# Mutating a minibinder against a kinesin light chain

The target was a kinesin light chain from Didymellaceae, possibly a single domain of it.

Target sequence: MVMGSKHVDTLTSMSNLALALQHQGKYKRAERLSQQSLDGFRETLGKQHPSTLTSMYNLAVVLQCQGRYEKSEELYRQSLRGKAEEIGWNHPSTLMGIDGLASVLQCQGKRAESEQLYRQFEK

Starting binder sequence: PSLKEQAERLAREFREEIERALRERVPLEEVERIYYRYRFRVGRLLVRAKSRGDEEGERAARAAIRELAAILQAAEAQIRSQ

Predicted structure:
Amino acid sequence: MVMGSKHVDTLTSMSNLALALQHQGKYKRAERLSQQSLDGFRETLGKQHPSTLTSMYNLAVVLQCQGRYEKSEELYRQSLRGKAEEIGWNHPSTLMGIDGLASVLQCQGKRAESEQLYRQFEK
Amino acid sequence: PSLKEQAERLAREFREEIERALRERVPLEEVERIYYRYRFRVGRLLVRAKSRGDEEGERAARAAIRELAAILQAAEAQIRSQ
């Protein structure tokens, strides 16, 4: 008899483990677990839920560490757009998303776009 | 100036601007607007530090982000107590 809160707790634990694996440089394992957690959150809580959007951000970080900048950028953009719409621009999670997207753009040599990003989200 | 020095300067300027804002009794929305402005400036330094491999600058920018948040939290609490 599965309860939603216990399933979410499991998904959260998977996300935390993925972060630890990323810190240890175990990127392939971190990616698998991050993807599983993202899929679970999306199915359980929906695409726009803050936990789902945060798991997209976490996966983007892992992909960036692997040098997979284009896929990472796509996930950062999706997460950022969702967070801006759901919890606003002044939320710490949304601000971290802006930093993440700006960072991966720098990795791709897109310095002008990275700087423009901050201007685009200024109030 | 180094990225470290720039980050530390932004945190000091933010503190001074918030202290002035509290003395002038500006609404919380304006205090948050000031925070947002400085937070983006420090965010730019963080990204630049990471791009250059400037570990000292990165640590200073992250510390400044934490300091900005702490100052905002204290300012919010003070406004609520008035």

All structures and binding outcomes described here were computed, not measured.

## Glu16Arg and Phe40Ser

Following Glu16Arg and Phe40Ser, the target was predicted to be bound better than by the starting design, and this variant became the incumbent. Binder position 16 made no lasting contact before or after. Phe40, in the binder's second helix, had rested against target Leu95, Ile98, Tyr118, Phe121 and Glu122, whereas serine only grazed the last three. Binder Lys50 gained a hydrogen bond to target Ser103, which may have compensated, but neither mutation could be credited alone.

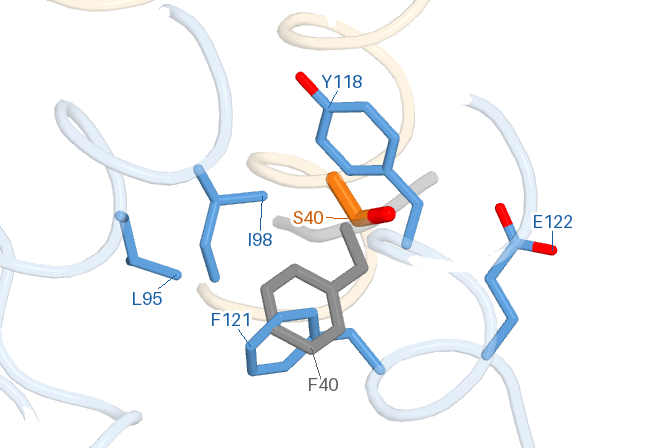
Phe40Ser beside target Leu95, Ile98, Tyr118, Phe121 and Glu122, with the old side chain gray, the new one orange and target residues blue. Only one of the repeated predictions is pictured each time, with dashes for its possible hydrogen bonds; the description keeps to bonds found in a majority of the models.

## Arg39Met, Ser40Tyr and Ser51His

Following Arg39Met, Ser40Tyr and Ser51His, the modelled complex was far less stable, and the incumbent stayed. No reliable binding arrangement emerged. Methionine could not keep Arg39's salt bridge to target Asp99, and two small serines had become rings, so lost charge pairing and crowding were both plausible causes.

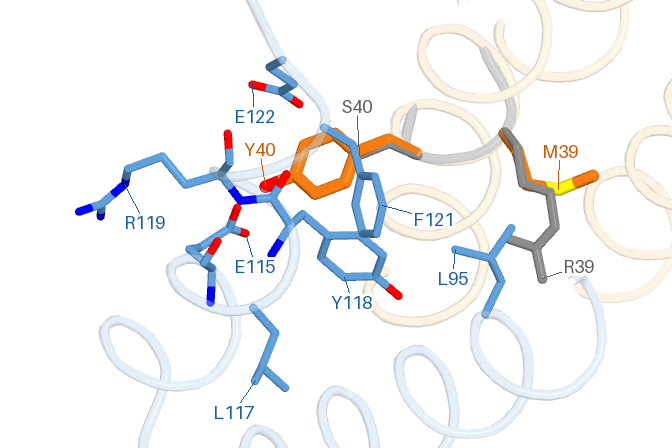
Arg39Met and Ser40Tyr overlaid on the earlier pose, near target Leu95, Tyr118, Phe121 and Glu122.

## Tyr36Arg

With Tyr36Arg, the binder's predicted hold tightened greatly, making this the new incumbent. The tyrosine had contacted target Asn90, Leu95 and Phe121. Arginine kept Phe121 and hydrogen-bonded to the backbone of target Lys123. Binder Arg39 also reached Phe121 and Ser40 gained a hydrogen bond to target Glu122, although Lys50 released Ser103. The long, flexible side chain apparently helped anchor the end of the target chain.

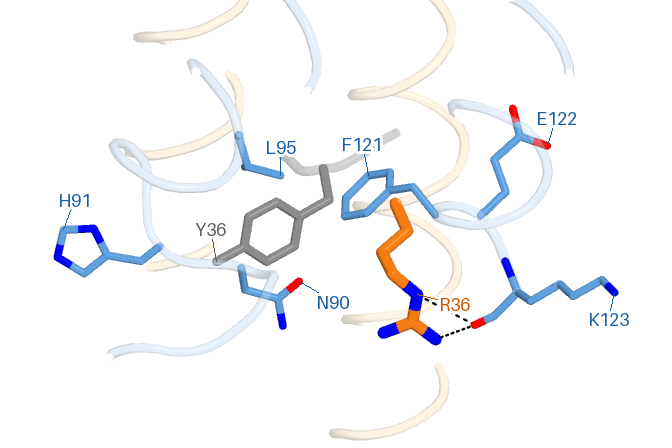
Tyr36Arg with target Asn90, Leu95, Phe121, Glu122 and Lys123.

## Ser40Phe, Val47Leu and Ser51Asp

The model suggested that Ser40Phe, Val47Leu and Ser51Asp left affinity far lower, so they were dropped. Leu47 kept valine's partners and Asp51 gained a salt bridge to target Arg111. Phe40, however, could not make serine's hydrogen bond to target Glu122, and binder Arg36 and Arg39 both left target Phe121. The ring may have disturbed its neighbours, though this variant could not isolate it.

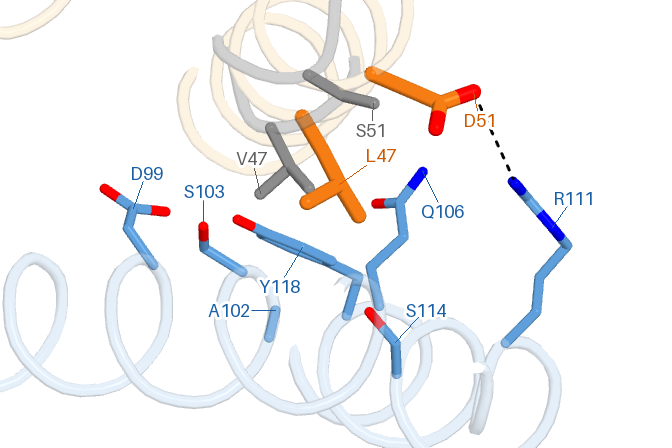
Val47Leu and Ser51Asp with target Ala102, Ser103, Gln106, Arg111 and Tyr118.

## Tyr35His, Arg36Ile and Arg37Lys

Tyr35His, Arg36Ile and Arg37Lys were predicted to make a much looser binder than the incumbent and were discarded. The model could not place it with confidence. Binder Tyr35 had covered target Leu95, while Arg37 had only brushed target Glu122. Isoleucine's side chain could not replace Arg36's hydrogen bond to the target backbone, one possible contributor.

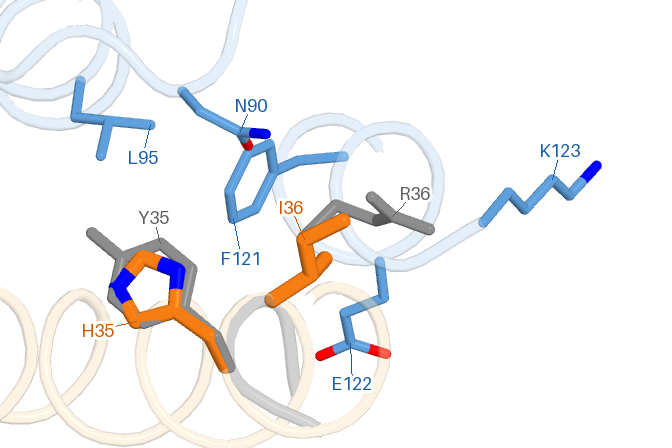
Arg36Ile and Tyr35His overlaid on the earlier pose, near target Leu95, Phe121 and Lys123.

## Arg44Val and Leu46Glu

Following Arg44Val and Leu46Glu, the target was expected to be bound far worse, and the incumbent remained. The pose became uncertain. Binder Arg44 had lain against target Tyr118 and formed salt bridges with Glu115 and Glu122, which valine could not do. Glu46 put a negative charge where leucine had touched target Asp99. Both mutations seemed ill suited to this acidic surface.

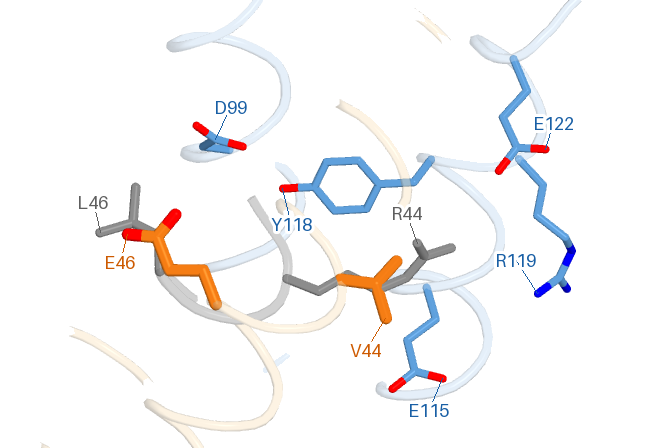
Arg44Val and Leu46Glu with target Asp99, Glu115, Tyr118 and Glu122.

## Lys50Leu and Ala69His

Following Lys50Leu and Ala69His, the computed complex was about equally stable, and the incumbent was kept. The binder docked differently. Leu50 met target Glu115 and made a backbone hydrogen bond with Arg119, while His69, in the binder's third helix, touched target Met96 and hydrogen-bonded to Asp99. The original residues had made little contact, but these additions came with a new pose and brought no net gain.

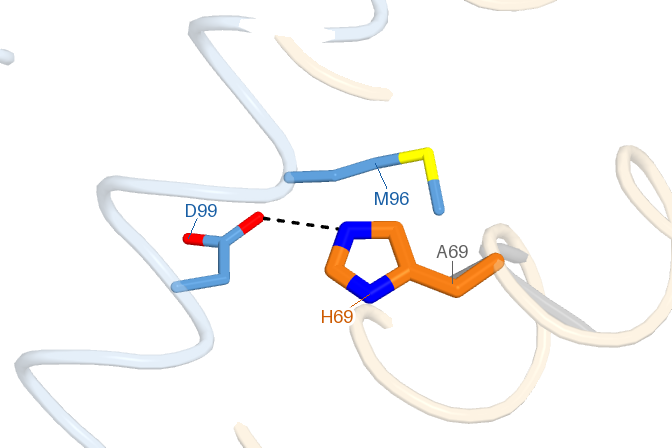
Ala69His with target Met96 and Asp99, the old binder overlaid on the new pose.

## Glu32Met, Arg36Tyr and Lys50Leu

With Glu32Met, Arg36Tyr and Lys50Leu, the predicted hold was essentially unchanged, so the incumbent stood. Met32 reached target Pro92, and Tyr36 traded arginine's partners for target Asn90 and Leu95. The pose again differed, with Leu50 making the same contacts as in the previous variant. That shared mutation may have encouraged the rearrangement.

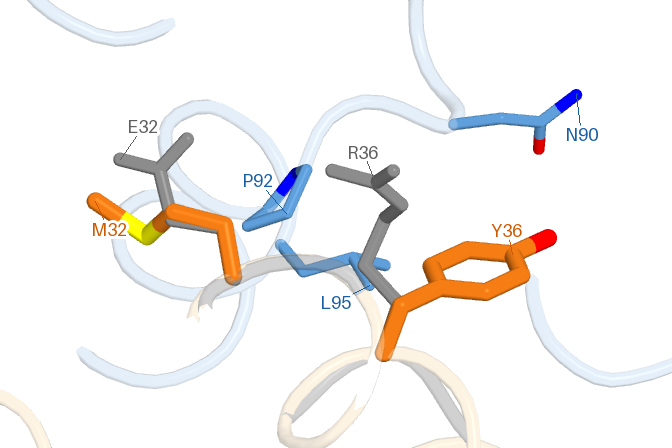
Arg36Tyr and Glu32Met with target Asn90, Pro92 and Leu95, the old binder overlaid on the new pose.

## Tyr35Ala, Ser40Gln and Arg44Asn

The model suggested that Tyr35Ala, Ser40Gln and Arg44Asn left affinity much lower, and none was retained. No dependable pose was found. Alanine removed the ring over target Leu95, glutamine lengthened the side chain beside target Glu122, and asparagine lacked the reach and charge for Arg44's salt bridges. Any of these could have contributed.

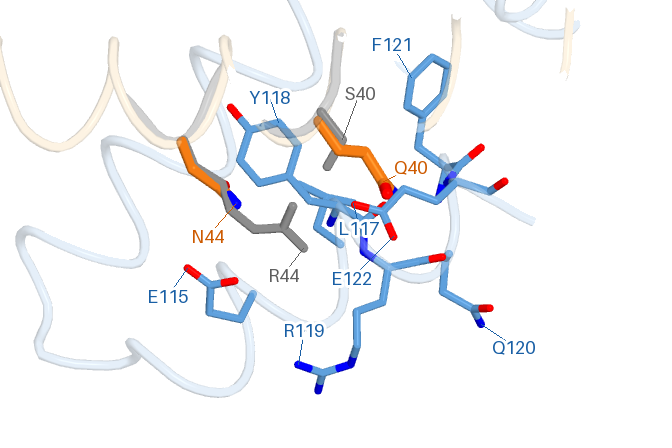
Arg44Asn and Ser40Gln overlaid on the earlier pose, near target Glu115, Tyr118, Phe121 and Glu122.

## Glu32Met, Val47Leu and Ser51Asp

Glu32Met, Val47Leu and Ser51Asp were predicted to make a tighter binder, which became the incumbent. Met32 settled against target Asn90, which glutamate had hardly reached. Leu47 placed a larger hydrophobic group against valine's partners, target Ala102, Ser103, Gln106 and Tyr118. Asp51 paired with target Arg111, where serine had made no lasting contact. The credit could not be divided, but the result cast suspicion on Ser40Phe, which had accompanied Val47Leu and Ser51Asp earlier.

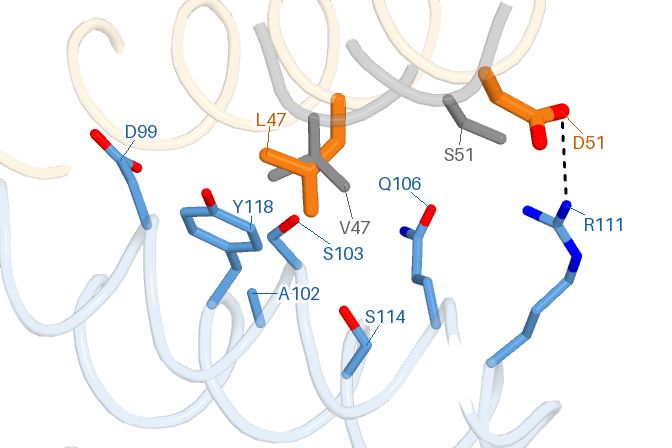
Val47Leu and Ser51Asp with target Ala102, Ser103, Gln106, Arg111 and Tyr118.

## Ser40Phe

Following Ser40Phe alone, the target was predicted to be bound far worse than by the incumbent, which stayed. The ring touched target Tyr118 and Glu122, as serine had, but forfeited the hydrogen bond to Glu122. Binder Arg39 lost target Phe121, and Arg44 lost its packing against target Glu115. In this setting, with arginine at binder position 36, the ring seemed to unsettle its neighbours without reaching the target's Leu95 and Ile98.

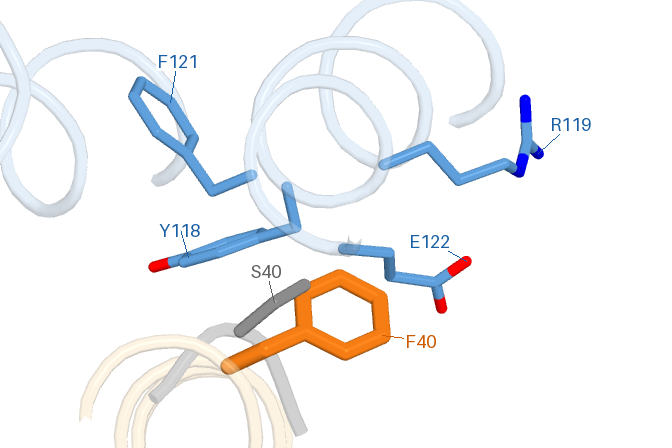
Ser40Phe with target Tyr118, Arg119, Phe121 and Glu122.

## Tyr35Gln and Arg44Phe

Following Tyr35Gln and Arg44Phe, the modelled complex was far less stable, and the incumbent held. The binder's position became doubtful. Glutamine replaced the ring on target Leu95 with a polar group. Phenylalanine removed a positive charge near target Arg119, but could not form Arg44's salt bridges to target Glu115 and Glu122. Those pairs probably mattered, though the two mutations could not be separated.

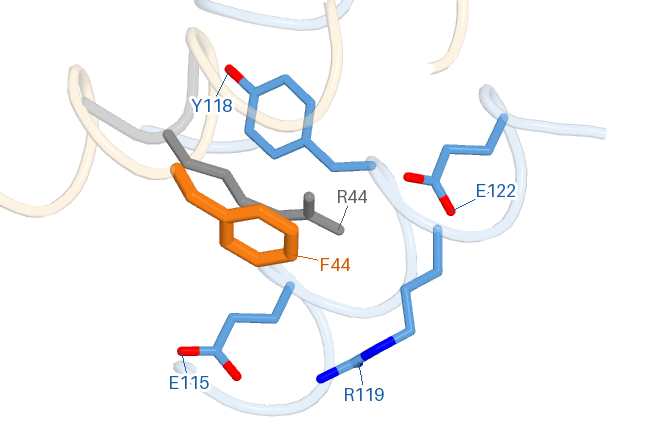
Arg44Phe with target Glu115, Tyr118, Arg119 and Glu122.

## Phe14Ala, Arg36Tyr and Ser40Phe

With Phe14Ala, Arg36Tyr and Ser40Phe, the computed hold tightened greatly, and the variant took over as incumbent. The pose shifted. Tyr36 lay on target Leu95 and Met96, and Phe40 now reached target Leu95, Ile98, Asp99 and Phe121 as well as Tyr118 and Glu122. Binder Glu29 and Met32 met target Pro92, while Tyr35 and Arg39 left Leu95.

The two rings appeared to cover the hydrophobic patch together. Yet the starting design had carried both, so the other mutations presumably mattered too. Position 14, in the binder's first helix, had no lasting target contact, and any effect from it was probably indirect.

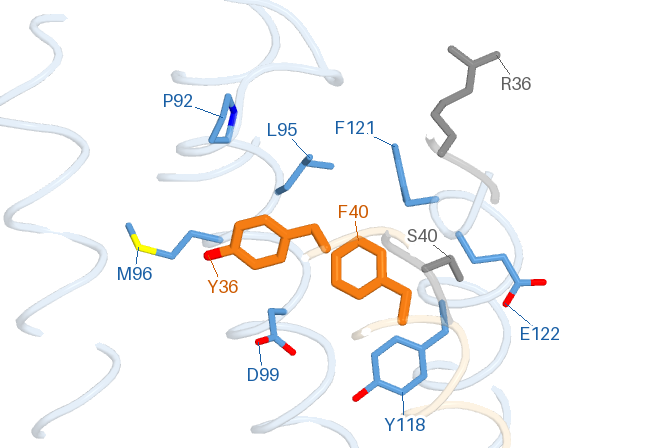
Ser40Phe and Arg36Tyr with target Leu95, Met96, Asp99, Tyr118, Phe121 and Glu122.

## Arg39His

The model suggested that Arg39His left affinity far lower, and the incumbent was retained. No trustworthy pose remained. Binder Arg39 had formed a salt bridge with target Asp99, and histidine is shorter and mostly neutral. As a lone mutation, it gave good reason to infer that this charge pair mattered.

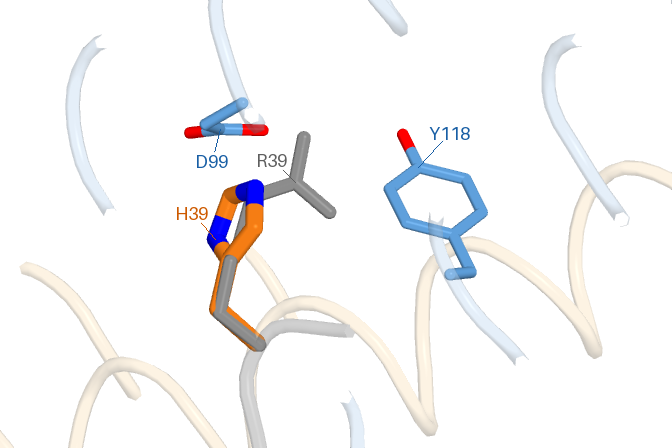
Arg39His overlaid on the earlier pose, near target Asp99 and Tyr118.

## Arg33Ala, Gly43Asp and Lys50Arg

Arg33Ala, Gly43Asp and Lys50Arg were expected to make a far looser binder, so they were set aside. Ala33 lost arginine's hydrogen bond to the backbone of target Asn90, and Arg50 only grazed target Gln106. Asp43 touched target Tyr118 but brought a like charge close to Asp99, and binder Arg39 lost its packing there. Repulsion was a plausible, though not isolated, cause.

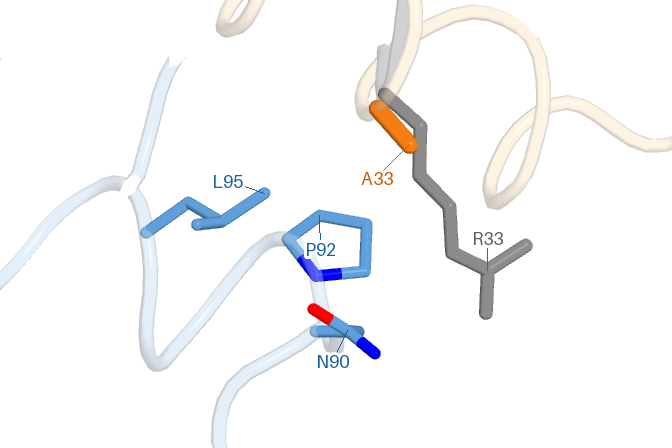
Arg33Ala with target Asn90, Pro92 and Leu95.

## Met32Asp, Phe40Arg and Asp51Glu

Following Met32Asp, Phe40Arg and Asp51Glu, the target was predicted to be bound far worse, and they were not kept. The binder's placement was unreliable. Charged side chains replaced those resting on target Pro92 and the patch around Leu95, probably at a cost in hydrophobic contact. Glu51 kept the charge that had paired with target Arg111, but on a longer arm.

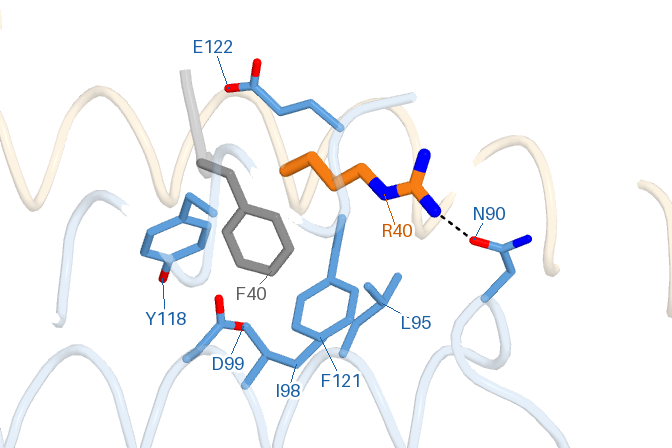
Phe40Arg with target Leu95, Ile98, Asp99, Tyr118, Phe121 and Glu122.

## Phe40Arg

Following Phe40Arg alone, the modelled complex was much less stable, leaving the incumbent in place. Again no convincing pose emerged, so this mutation sufficed for a large predicted loss. Despite the nearby target Asp99 and Glu122, a charged group apparently could not stand in for a ring lying among Leu95, Ile98, Tyr118 and Phe121.

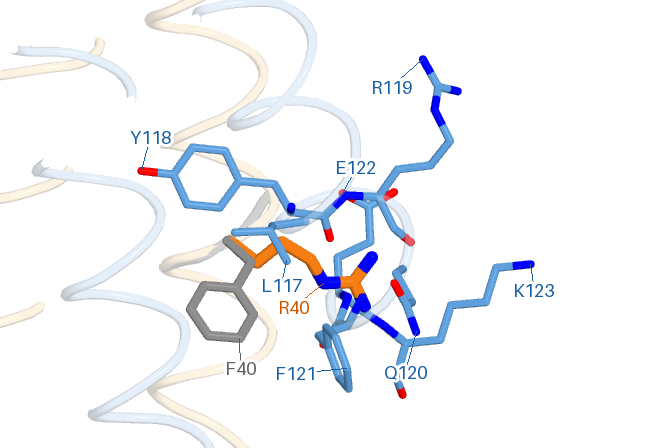
Phe40Arg overlaid on the earlier pose, near target Tyr118, Phe121, Glu122 and Lys123.

## Phe40Gln, Arg44Ile and Leu47Val

With Phe40Gln, Arg44Ile and Leu47Val, the predicted hold loosened sharply, and the incumbent stayed. The model settled on no clear arrangement. The mutations removed the central ring, the charge that paired with target Glu115 and Glu122, and some bulk against target Gln106 and Tyr118. Their separate costs were unknown.

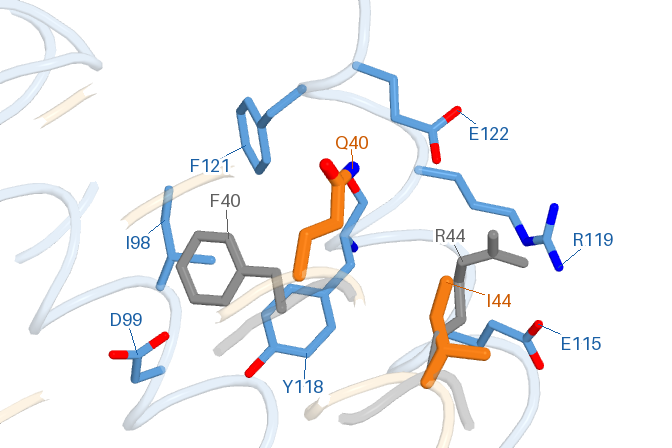
Phe40Gln and Arg44Ile with target Ile98, Glu115, Tyr118, Phe121 and Glu122.

## The final design and what the target wanted

The best design carried Phe14Ala, Glu16Arg, Glu32Met, Val47Leu and Ser51Asp, with Tyr36 and Phe40 restored. It was predicted to bind far better than the starting design, through a confidently modelled interface.

Final binder sequence: PSLKEQAERLAREARREIERALRERVPLEEVMRIYYRYRFRVGRLLLRAKDRGDEEGERAARAAIRELAAILQAAEAQIRSQ

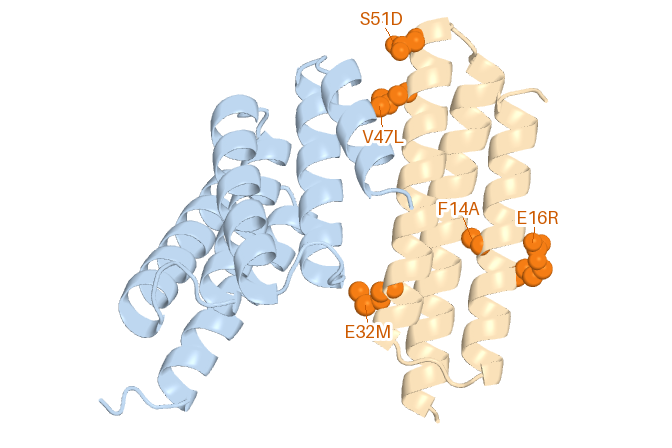
The whole final complex, with the target pale blue, the binder pale orange and side chains that differ from the start as orange spheres.

The predictions favored a second helix with a hydrophobic centre. Binder Tyr36 and Phe40 covered the target's patch around Leu95, Ile98, Tyr118 and Phe121, flanked by Met32 on target Pro92 and Leu47 on target Gln106 and Tyr118. Positions 36 and 40 were best judged together, since arginine worked with serine but poorly with phenylalanine.

Around that centre, the predictions favored complementary charges: binder Arg39 for target Asp99, Arg44 for target Glu115 and Glu122, and Asp51 for target Arg111. Binder Arg33, Arg37 and Arg41 added hydrogen bonds to the target backbone.

They disfavored arginine in place of Phe40 and histidine in place of Arg39. On evidence from combined mutations only, they also argued against removing Arg44 or placing acids at binder positions 43 and 46, near the target's Asp99.